Client: How does a binder grip a site where exposed hydrophobic side chains lie among charged groups and polar loops? My target is 1-(5-phosphoribosyl)-5-[(5-phosphoribosylamino)methylideneamino] imidazole-4-carboxamide isomerase from unclassified Candidatus Omnitrophota.

The target sequence: MIPIPAIDLKDGKVVRLLQGNFNEEKIYLETPEAVAKRFEEDGAARLHVVDLDGALGGQPKNLRSVEAIIKNVKIPVEVGGGIRNLKTAEEYFRMGVSWVIFGTQACLDSGFLKEAISGFREKLIVGIDALDGFVATHGWTKVTGIKAVDMAKDIQALGTKTAIYTDITKDGALQGMNLKEIKTLSSSISMDVIASGGVTSLGDLEALLDLKQKNITGVIIGKALYENKFSLKNAIKQCLQKE

My 94-residue starting minibinder: SAEDERDLRRVRRLKKVLNQPEVKDVLKEKDPKTYDRMMKLLDEAEKASGEERQRLLFQFNRALVRLKKKFEDSDDEFNRVAQRIFNVDDEADQ

Computed backbone of the complex, before any changes:
Amino acid sequence: MIPIPAIDLKDGKVVRLLQGNFNEEKIYLETPEAVAKRFEEDGAARLHVVDLDGALGGQPKNLRSVEAIIKNVKIPVEVGGGIRNLKTAEEYFRMGVSWVIFGTQACLDSGFLKEAISGFREKLIVGIDALDGFVATHGWTKVTGIKAVDMAKDIQALGTKTAIYTDITKDGALQGMNLKEIKTLSSSISMDVIASGGVTSLGDLEALLDLKQKNITGVIIGKALYENKFSLKNAIKQCLQKE
Amino acid sequence: SAEDERDLRRVRRLKKVLNQPEVKDVLKEKDPKTYDRMMKLLDEAEKASGEERQRLLFQFNRALVRLKKKFEDSDDEFNRVAQRIFNVDDEADQ
């Protein structure tokens, strides 16, 4: 399992949303490429980049910042936010992005997902956003009656190789990760899972590793790194020692 | 914004569904305190906008998922009602 530091982009800047609220944000003075380079220098094997403006608007809004990141690091980059058609994904791949992330709502359309898998195969990542095990859509304002496990089985059957599982309740819980739902999801499928949401301490990383789920191949870390709850170097050391 | 208008329409549709006698009577029988909280959250969300509406909808969704988990394995009538709430945007049910 590898730690994957996150970079959230808004108006060409690195931001962190306060409790997921777009109007309550903390703007960081460093450029996106400088933040990315520092994570690489700290030993990151991979970067998770989200275009928050793109997520809202349904099309890329921070292409220059993504390009600047790609040009300034050698480690592979995954990008999400505003990727709602295959043409947009191809544009990111031409730029040098290693994976594109399609959001939960788009991937509930099996016709769209089949076409995307045919075109991109292992370079496609499906984002599954869940409220305590139930799929959420529409920027998390709508919860569905669909269980995240059932969506995961369906997208696996269609040929998806990797999913990012995000439990959206953890931003307000201050209790770390939803380990029960992560284990339930990962144990029900064979495809790779990248865990997201609620990493607050090195103890949370240890608890995730102690699940002993071989298909949990990565963990996305955002807030905790920017709030200095622990260093990326220490997170990497801990994950190497426990594997 | 288009997203805020969409969310406001969903709030209004949810209020309509939760006020239908066949939905309201089941939910108030099973958990009247949670029903009242869900209705209060929707009333507040209708008056709010933007980020505040999104936050209130998030709390509504947590309450809905809590009810779903509490009753899903033991109550077919509840499950039919819950499905109507989850499918609130389905024109066939509107």
């Amino acid at each position: 399992m590898i730690p994957i530091p996150a970079i959230d982009l808004k108006d060409g800047k690195v931001v962190r949303l306060l409790q997921g609220n777009f109007n309550e944000e903390k703007i960081y003075l460093e450029t996106p490429e400088a933040v990315a380079k520092r994570f690489e220098e700290d030993g990151a094997a991979r970067l998770h980049v989200v275009d928050l403006d793109g997520a809202l608007g349904g099309q890329p809004k921070n292409l220059r910042s993504v390009e600047a990141i790609i040009k300034n690091v050698k480690i592979p980059v995954e990008v999400g936010g505003g990727i709602r058609n295959l043409k947009t994904a191809e544009e990111y791949f031409r730029m040098g992005v290693s994976w594109v992330i399609f959001g939960t709502q788009a991937c509930l359309d099996s016709g769209f997902l089949k076409e995307a898998i045919s075109g991109f195969r292992e370079k496609l990542i499906v984002g599954i956003d869940a409220l305590d095990g139930f799929v959420a859509t529409h920027g998390w304002t709508k919860v569905t009656g669909i269980k995240a496990v059932d969506m995961a089985k369906d997208i696996q059957a269609l040929g998806t190789k990797t999913a990012i599982y995000t439990d959206i309740t953890k931003d307000g819980a201050l209790q770390g990760m939803n380990l029960k739902e992560i284990k339930t999801l990962s144990s029900s499928i064979s495809m790779d899972v990248i865990a997201s949401g609620g990493v607050t301490s090195l103890g949370d990383l240890e608890a995730l590793l102690d699940l002993k789920q071989k298909n949990i191949t990565g963990v996305i870390i955002g807030k905790a790194l920017y709030e200095n709850k622990f260093s990326l170097k220490n997170a990497i050391k801990q994950c190497l020692q426990k594997e | 914004s288009a997203e805020d208008e969409r969310d406001l329409r969903r709030v209004r549709r949810l209020k309509k569904v939760l006020n239908q006698p066949e939905v309201k009577d089941v939910l108030k029988e099973k958990d009247p305190k949670t029903y009242d909280r869900m209705m209060k959250l929707l009333d507040e969300a209708e008056k709010a906008s933007g980020e505040e509406r999104q936050r209130l909808l998030f709390q509504f969704n947590r309450a809905l998922v809590r009810l779903k988990k509490k009753f899903e394995d033991s109550d077919d009538e509840f499950n039919r009602v819950a499905q109507r709430i989850f499918n609130v945007d389905d024109e066939a049910d509107q």

Consultant: That design is our reference until a mutant improves on it. All structures and binding effects here are computed, not measured.

Client: Binder Arg10 lies against target Lys142 and Gln54 against Thr141, while Glu3 and Leu64 graze target Leu56 and Val143. Is Glu3Asp+Arg10Glu+Gln54Leu+Leu64Lys likely to strengthen binding?

Consultant: No, it probably weakens it greatly. Glu10 hardly reaches target Lys142 despite its complementary charge. Lys64 hydrogen-bonds to target Val143's backbone, but binder Val65 and Phe86 leave that residue, and Asp7 loses its hydrogen bond to target Thr141. Those losses may outweigh the gain.

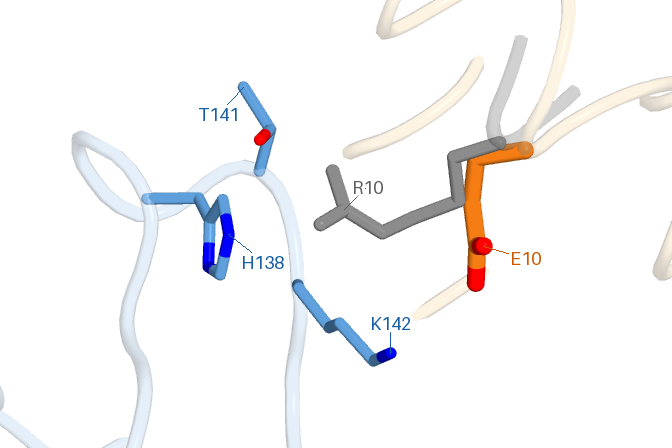
Arg10Glu, old side chain gray and new orange, with target His138, Thr141 and Lys142 in blue. Here and below, any dashes link polar atoms that lie close in one sampled model; the description keeps to bonds found in a majority of the models.

Client: Binder Arg6 and Glu51 hydrogen-bond to target His138 and Asn23; Val11 and Val23 make no lasting contact. Would I regret ordering Arg6Glu+Val11Thr+Val23Ile+Glu51Ala?

Consultant: Not really; predicted binding is about unchanged. Glu6 only brushes His138, and Ala51 rests on Asn23 without hydrogen bonds, suggesting those bonds are dispensable.

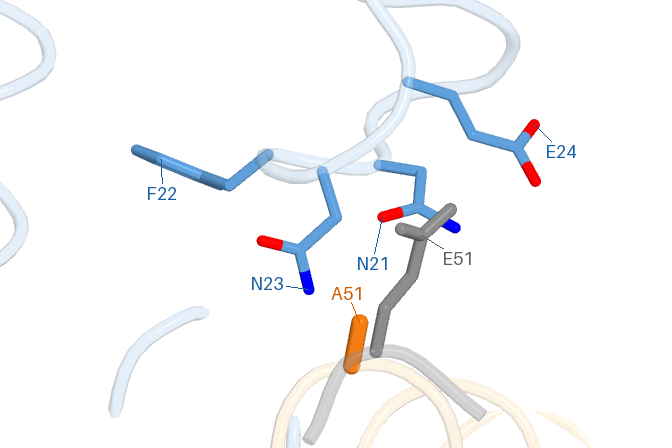
Glu51Ala with target Phe22, Asn23 and Glu24.

Client: Binder Phe58 sits on target Ile168 and Thr169, and Glu51 on Asn23. What consequence does Glu51Asp+Phe58Asp have for binding?

Consultant: Predicted binding becomes much weaker. Asp51 still bonds to Asn23 but nears the target's like-charged Glu24, and Asp58 loses contact. Repulsion and lost hydrophobic packing could both contribute.

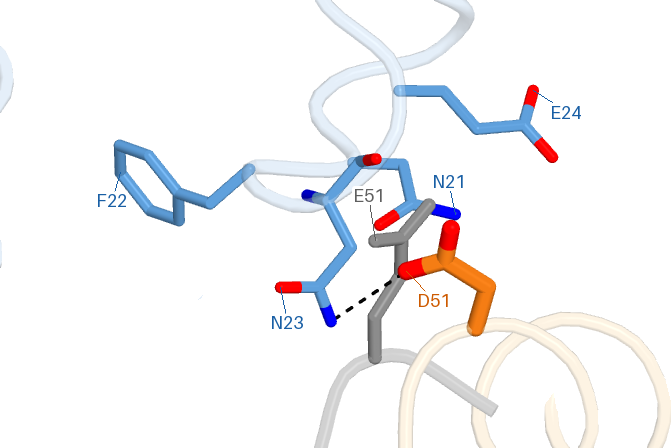
Glu51Asp with target Asn23 and Glu24.

Client: Binder Arg10 and Arg62 touch target Lys142 and Leu131; Arg55 and Phe71 have no steady partner. Is the binder worse than the reference after Arg10His+Arg55Lys+Arg62Lys+Phe71Tyr?

Consultant: No, it is predicted to bind better, and becomes the reference. His10 and Lys62 keep those contacts, and binder Phe58 also reaches Leu131. Mostly neutral histidine may ease repulsion from Lys142, though no mutation is isolated.

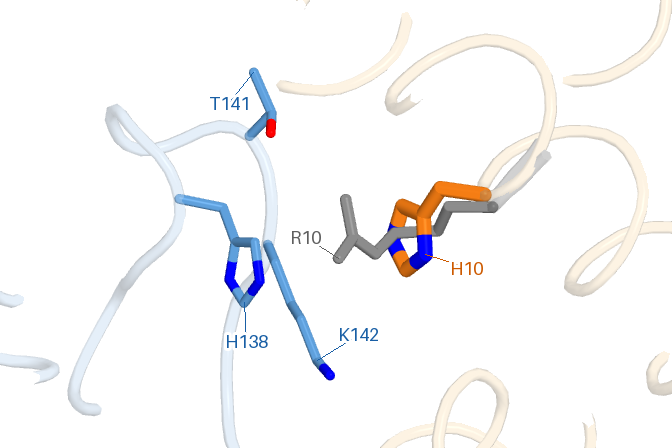
Arg10His with target His138, Thr141 and Lys142.

Client: Binder Gln54 touches target Thr141, Glu72 salt-bridges target Lys147, and Phe86 covers target Val143, Thr144 and Gly145; Lys55 is free. Is the Gln54Glu+Lys55Glu+Glu72Gln+Phe86Pro mutant a stronger binder?

Consultant: No, it's predicted to be far weaker. No reliable binding arrangement emerges, so contacts cannot explain it. Proline might disrupt the binder's fifth helix besides removing an aromatic ring.

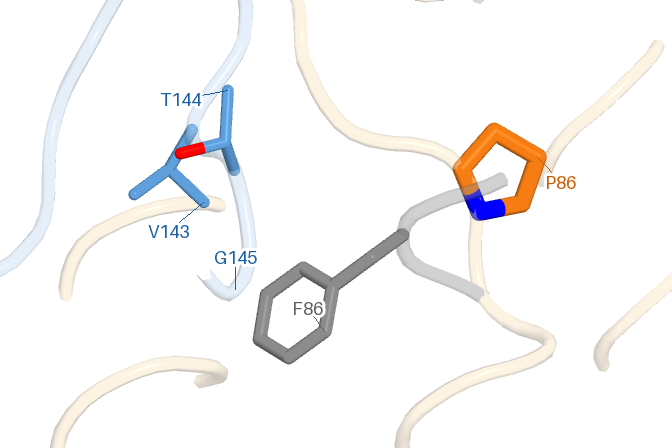
Phe86Pro, laid onto the earlier design's pose, with target Val143, Thr144 and Gly145.

Client: Binder Glu51 rests on target Asn23, and Phe86 on target Val143 through Gly145. Is Glu51Gln+Phe86Glu likely to strengthen binding?

Consultant: No, it probably weakens it sharply. Gln51 and Glu86 hydrogen-bond to the target backbone at Phe22 and Gly145, but Glu86 misses Val143 and binder Phe58 leaves target Leu131. New hydrogen bonds apparently cannot replace nonpolar packing here.

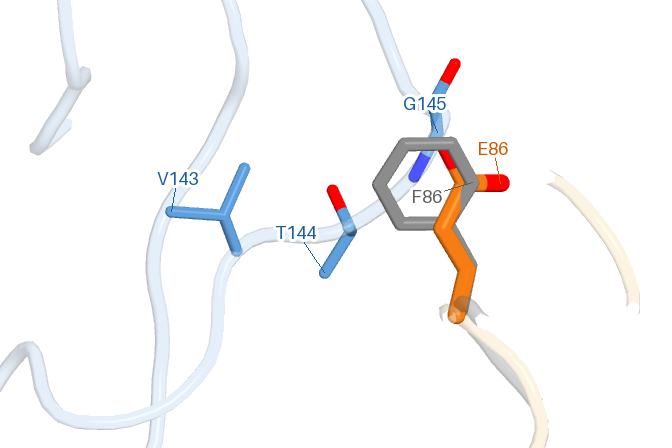
Phe86Glu with target Val143, Thr144 and Gly145.

Client: Binder Asp7 hydrogen-bonds to target Thr141, and Glu72 pairs with target Lys147. Is Asp7Tyr+Glu72Phe something I'd regret ordering?

Consultant: Probably; predicted binding gets much worse. The rings touch the same partners without the hydrogen bond or salt bridge, and binder Arg6 leaves target His138. Losing those polar pairings plausibly outweighs a new bridge from binder Lys55 to target Glu24.

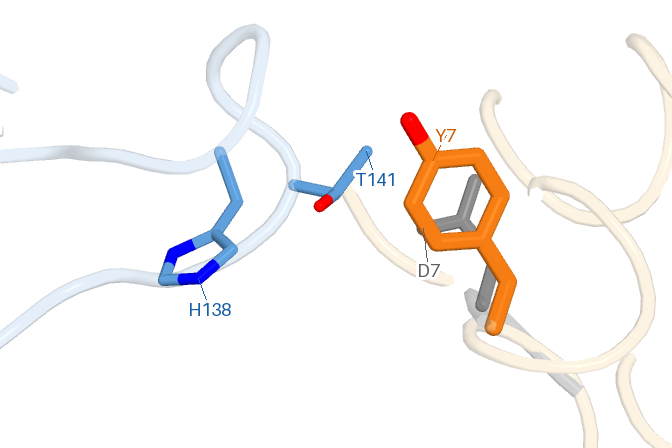
Asp7Tyr with target His138 and Thr141.

Client: Binder Val65 nestles among target Leu131, Phe134 and Val143. Binder Lys68 also touches Phe134, while Glu3 grazes Leu56 and Asp7 bonds to Thr141. What does Glu3Phe+Asp7His+Val65Trp+Lys68His do to binding?

Consultant: Modelled binding becomes far weaker, with no dependable placement on the target. Tryptophan may be too large for valine's space, but that is conjecture.

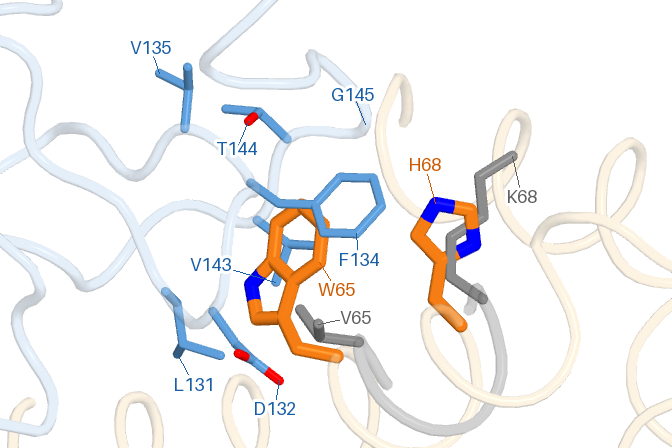
Val65Trp+Lys68His with target Leu131, Phe134 and Val143.

Client: Binder Lys68 leans on target Phe134, while Phe60 makes no lasting contact. Is the binder worse after Phe60His+Lys68Val?

Consultant: No, it is predicted to bind better, and both mutations join the reference. Val68 keeps the Phe134 contact, and binder Phe86 now shares it. A compact hydrophobic side chain may let the rings meet, although His60 could contribute indirectly.

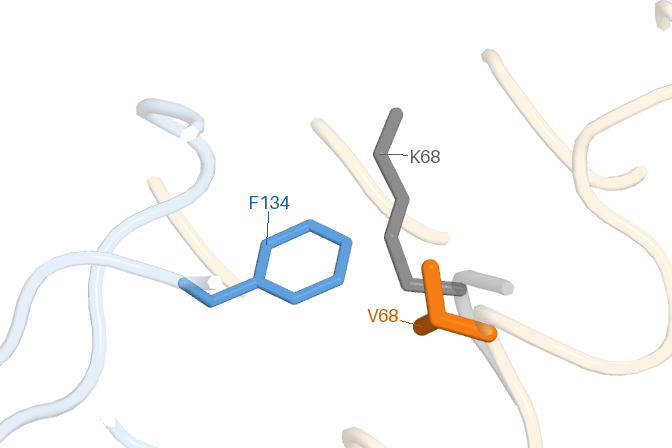
Lys68Val with target Phe134.

Client: Binder Glu3, Leu57 and Leu64 skim target Leu56, Thr141 and Val143, and Glu72 bridges to Lys147. Is the Glu3Arg+Leu57Phe+Leu64Ile+Glu72Arg mutant stronger?

Consultant: No, it's expected to be much weaker. Arg3 settles on Leu56 and Phe57 and Ile64 remain marginal, but Arg72 puts positive charge beside Lys147. That repulsion may be responsible, along with binder Asp7 and Gln54 leaving Thr141.

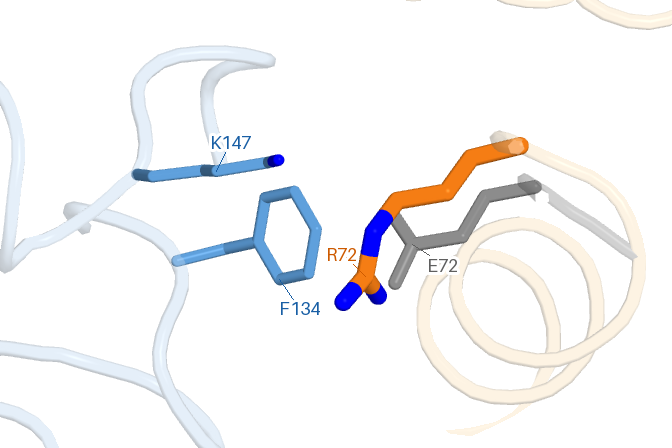
Glu72Arg with target Phe134 and Lys147.

Client: Binder Glu51 touches target Phe22 and Asn23, and Asp89 salt-bridges target Lys142. Is Glu51Leu+Asp89Tyr likely to strengthen binding?

Consultant: No, it probably weakens it greatly. Leu51 keeps only Phe22, and Tyr89 lies against target Lys142 and Val143. Losing Asp89's charge may matter, but binder Asp93 takes up a bridge to Lys142, so the contacts explain this poorly.

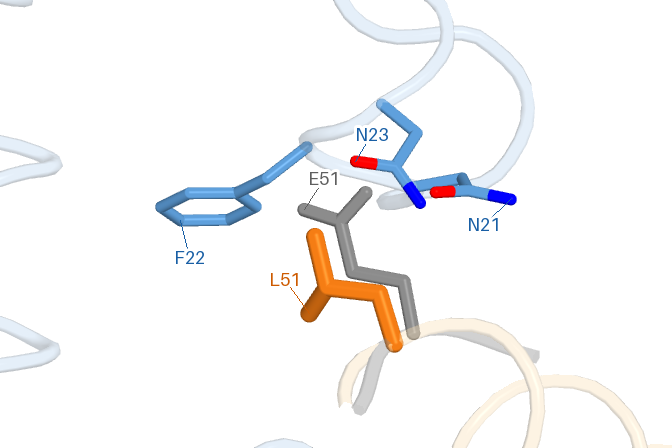
Glu51Leu with target Asn21, Phe22 and Asn23.

Client: Binder Lys69 bridges target Asp132 and Glu181 and touches Phe134. Binder Phe58 meets target Gln19, Ile168 and Thr169, Lys62 meets Leu131, and Leu57 grazes Thr141. Would I regret ordering Leu57Asp+Phe58Ile+Lys62Leu+Lys69Tyr?

Consultant: Probably; computed binding gets far worse, and the complex is too uncertain to read contacts from. Tyrosine cannot replace lysine's charge between the target's acids, which is one possible cause.

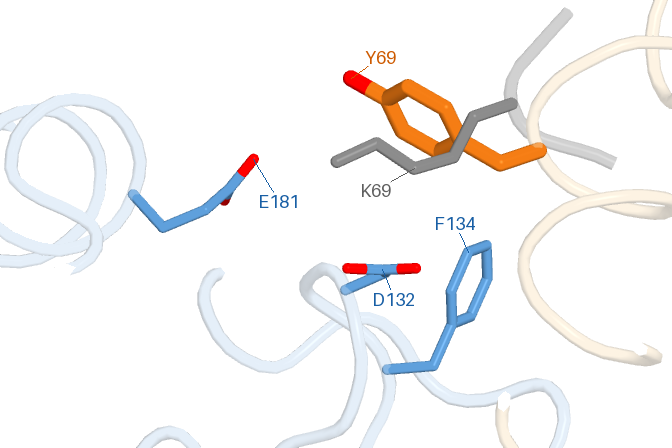
Lys69Tyr with target Asp132, Phe134 and Glu181.

Client: Binder Asn61 bonds to target Thr141's backbone and touches Val143. Arg6 meets target His138, Glu51 meets Phe22 and Asn23, and Gln54 meets Thr141. What consequence does Arg6His+Glu51Tyr+Gln54Ser+Asn61Gln have?

Consultant: Predicted binding becomes weaker. His6 and Tyr51 hydrogen-bond to target His138 and Glu24, Gln61 keeps the backbone bond, and Ser54 scarcely reaches Thr141. These contacts offer no clear explanation.

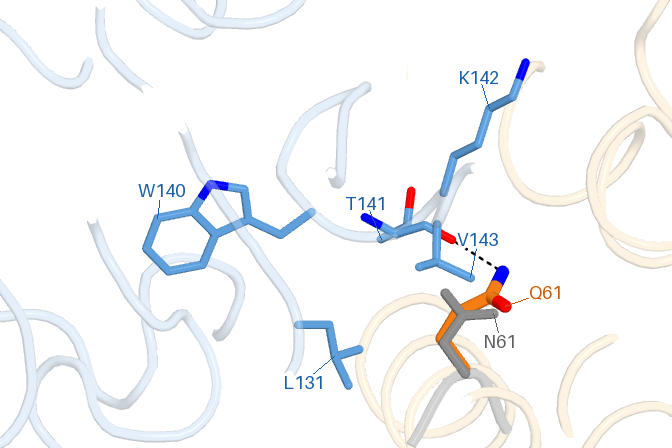
Asn61Gln with target Trp140, Thr141 and Val143.

Client: Binder Glu29, Asp43, Glu77 and Asn79 have no steady target partners. Is the binder worse after Glu29Lys+Asp43Asn+Glu77Arg+Asn79Asp?

Consultant: No, it is predicted to bind about the same, so the reference stays. The replacements also stay off the target, which probably makes their charges unimportant.

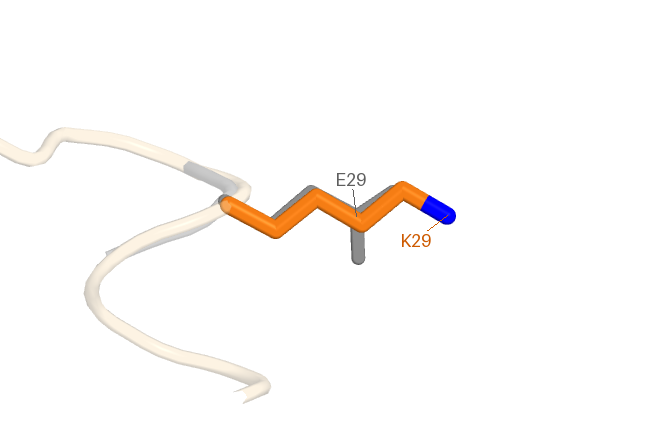
Glu29Lys, with no target residue close enough to draw.

Client: Binder Glu3 brushes target Leu56, while Glu51 touches Phe22 and bonds to Asn23's backbone. Is the Glu3Arg+Glu51Ala mutant a stronger binder?

Consultant: No, it's expected to bind about as well. Arg3 bonds to target Gly139's backbone, while Ala51 merely grazes target Asn21. Either gain and loss cancel, or neither matters much.

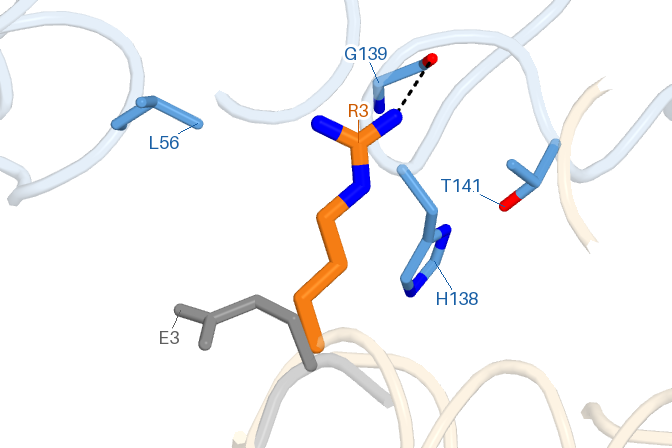
Glu3Arg with target Leu56, His138 and Gly139.

Client: Binder Asp7 and Gln54 contact target Thr141, while Lys62 and Val68 touch target Leu131 and Phe134. Is Asp7His+Gln54Thr+Lys62Tyr+Val68Phe likely to strengthen binding?

Consultant: No, it probably weakens it. All keep their partners, and Tyr62 adds target Thr169 and Lys170. However, binder Phe58 shifts from target Ile168 and Thr169 to Trp140 and Thr141, and binder Phe86 leaves Phe134. The new rings may crowd out existing ones.

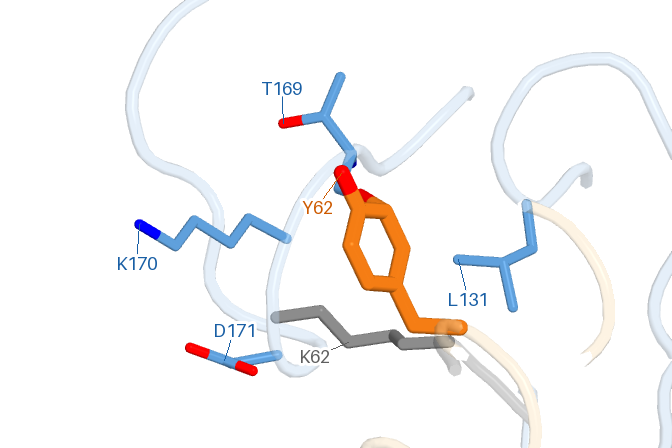
Lys62Tyr with target Leu131, Thr169 and Lys170.

Client: Binder Val65 contacts target Leu131, Phe134 and Val143, and Phe58 contacts target Gln19, Ile168 and Thr169. Glu51 meets Phe22 and Asn23, and Lys55 skims Glu24. Would I regret ordering Glu51His+Lys55Phe+Phe58Met+Val65Met?

Consultant: Probably; predicted binding gets much worse. His51 loses Asn23, Phe55 finds target Asn21, and Met58 loses Thr169. Met65 keeps its partners, but binder Lys69 loses its bridge to target Asp132 and Phe86 leaves Phe134. The longer Met65 may displace these neighbours, though its effect isn't isolated.

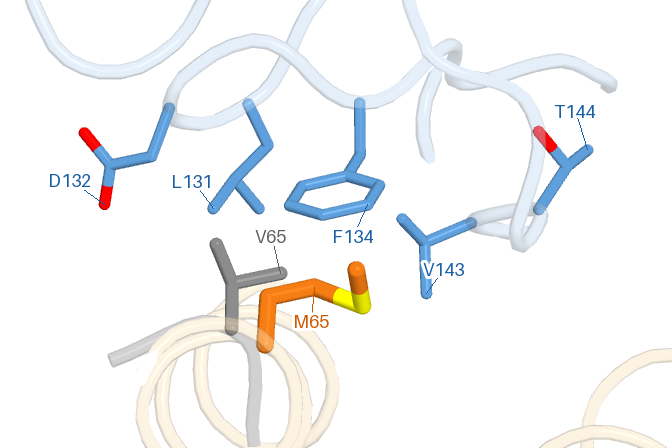
Val65Met with target Leu131, Asp132, Phe134 and Val143.

Client: Binder Glu3 grazes target Leu56, and Arg6 rests on target His138. What does Glu3Arg+Arg6Glu do to binding?

Consultant: Essentially nothing; modelled binding is unchanged. Arg3 bonds to His138's backbone and Glu6 salt-bridges target Lys142. Such pairings may gain little over contact with water.

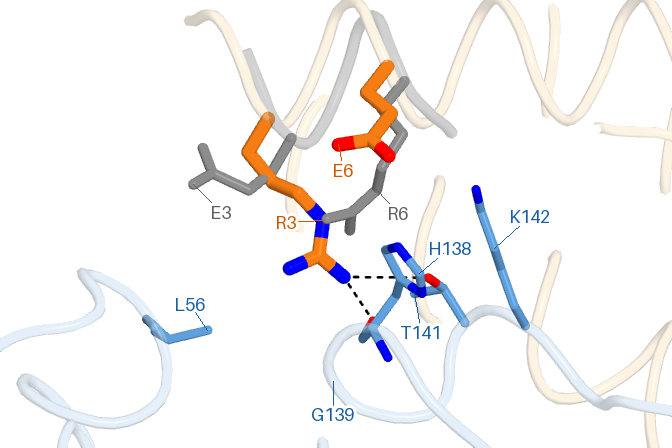
Glu3Arg+Arg6Glu with target Leu56, His138 and Lys142.

Client: Which design is best overall?

Consultant: The reference carrying Arg10His+Arg55Lys+Phe60His+Arg62Lys+Lys68Val+Phe71Tyr, predicted to bind far better than the start, with a confidently modelled interface.

Its sequence: SAEDERDLRHVRRLKKVLNQPEVKDVLKEKDPKTYDRMMKLLDEAEKASGEERQKLLFQHNKALVRLVKKYEDSDDEFNRVAQRIFNVDDEADQ

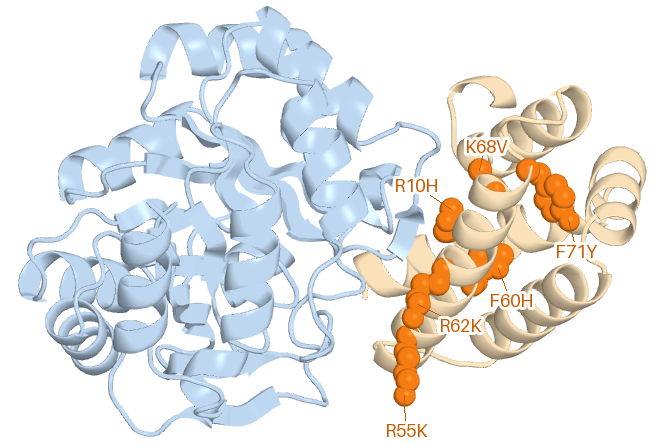
The final complex, target pale blue and binder pale orange, with side chains that differ from the start as orange spheres.

Client: What does this target want from a binder?

Consultant: The predictions favor a closely fitted hydrophobic centre, built mainly on the binder's fourth helix. Compact Val65 and Val68, with aromatic Phe86 from the fifth helix, cover the target's Leu131, Phe134 and Val143 patch, while binder Phe58 lies on target Ile168 and Thr169.

Around that centre, they favor matched polar groups: binder Lys69 against target Asp132 and Glu181, acids at binder positions 72 and 89 facing target Lys147 and Lys142, and hydrogen bonds from binder Asp7 and Asn61 to target Thr141. Mostly neutral histidine at binder position 10 appears to suit Lys142. Binder positions 3 and 6 tolerate charge reversal, and 51 tolerates alanine.

They disfavor acids or proline in place of binder Phe58 or Phe86, bulky replacements at 62, 65 and 68, and removing or reversing the salt-bridging charges. Because the mutations come in groups, each preference for a single position remains an inference.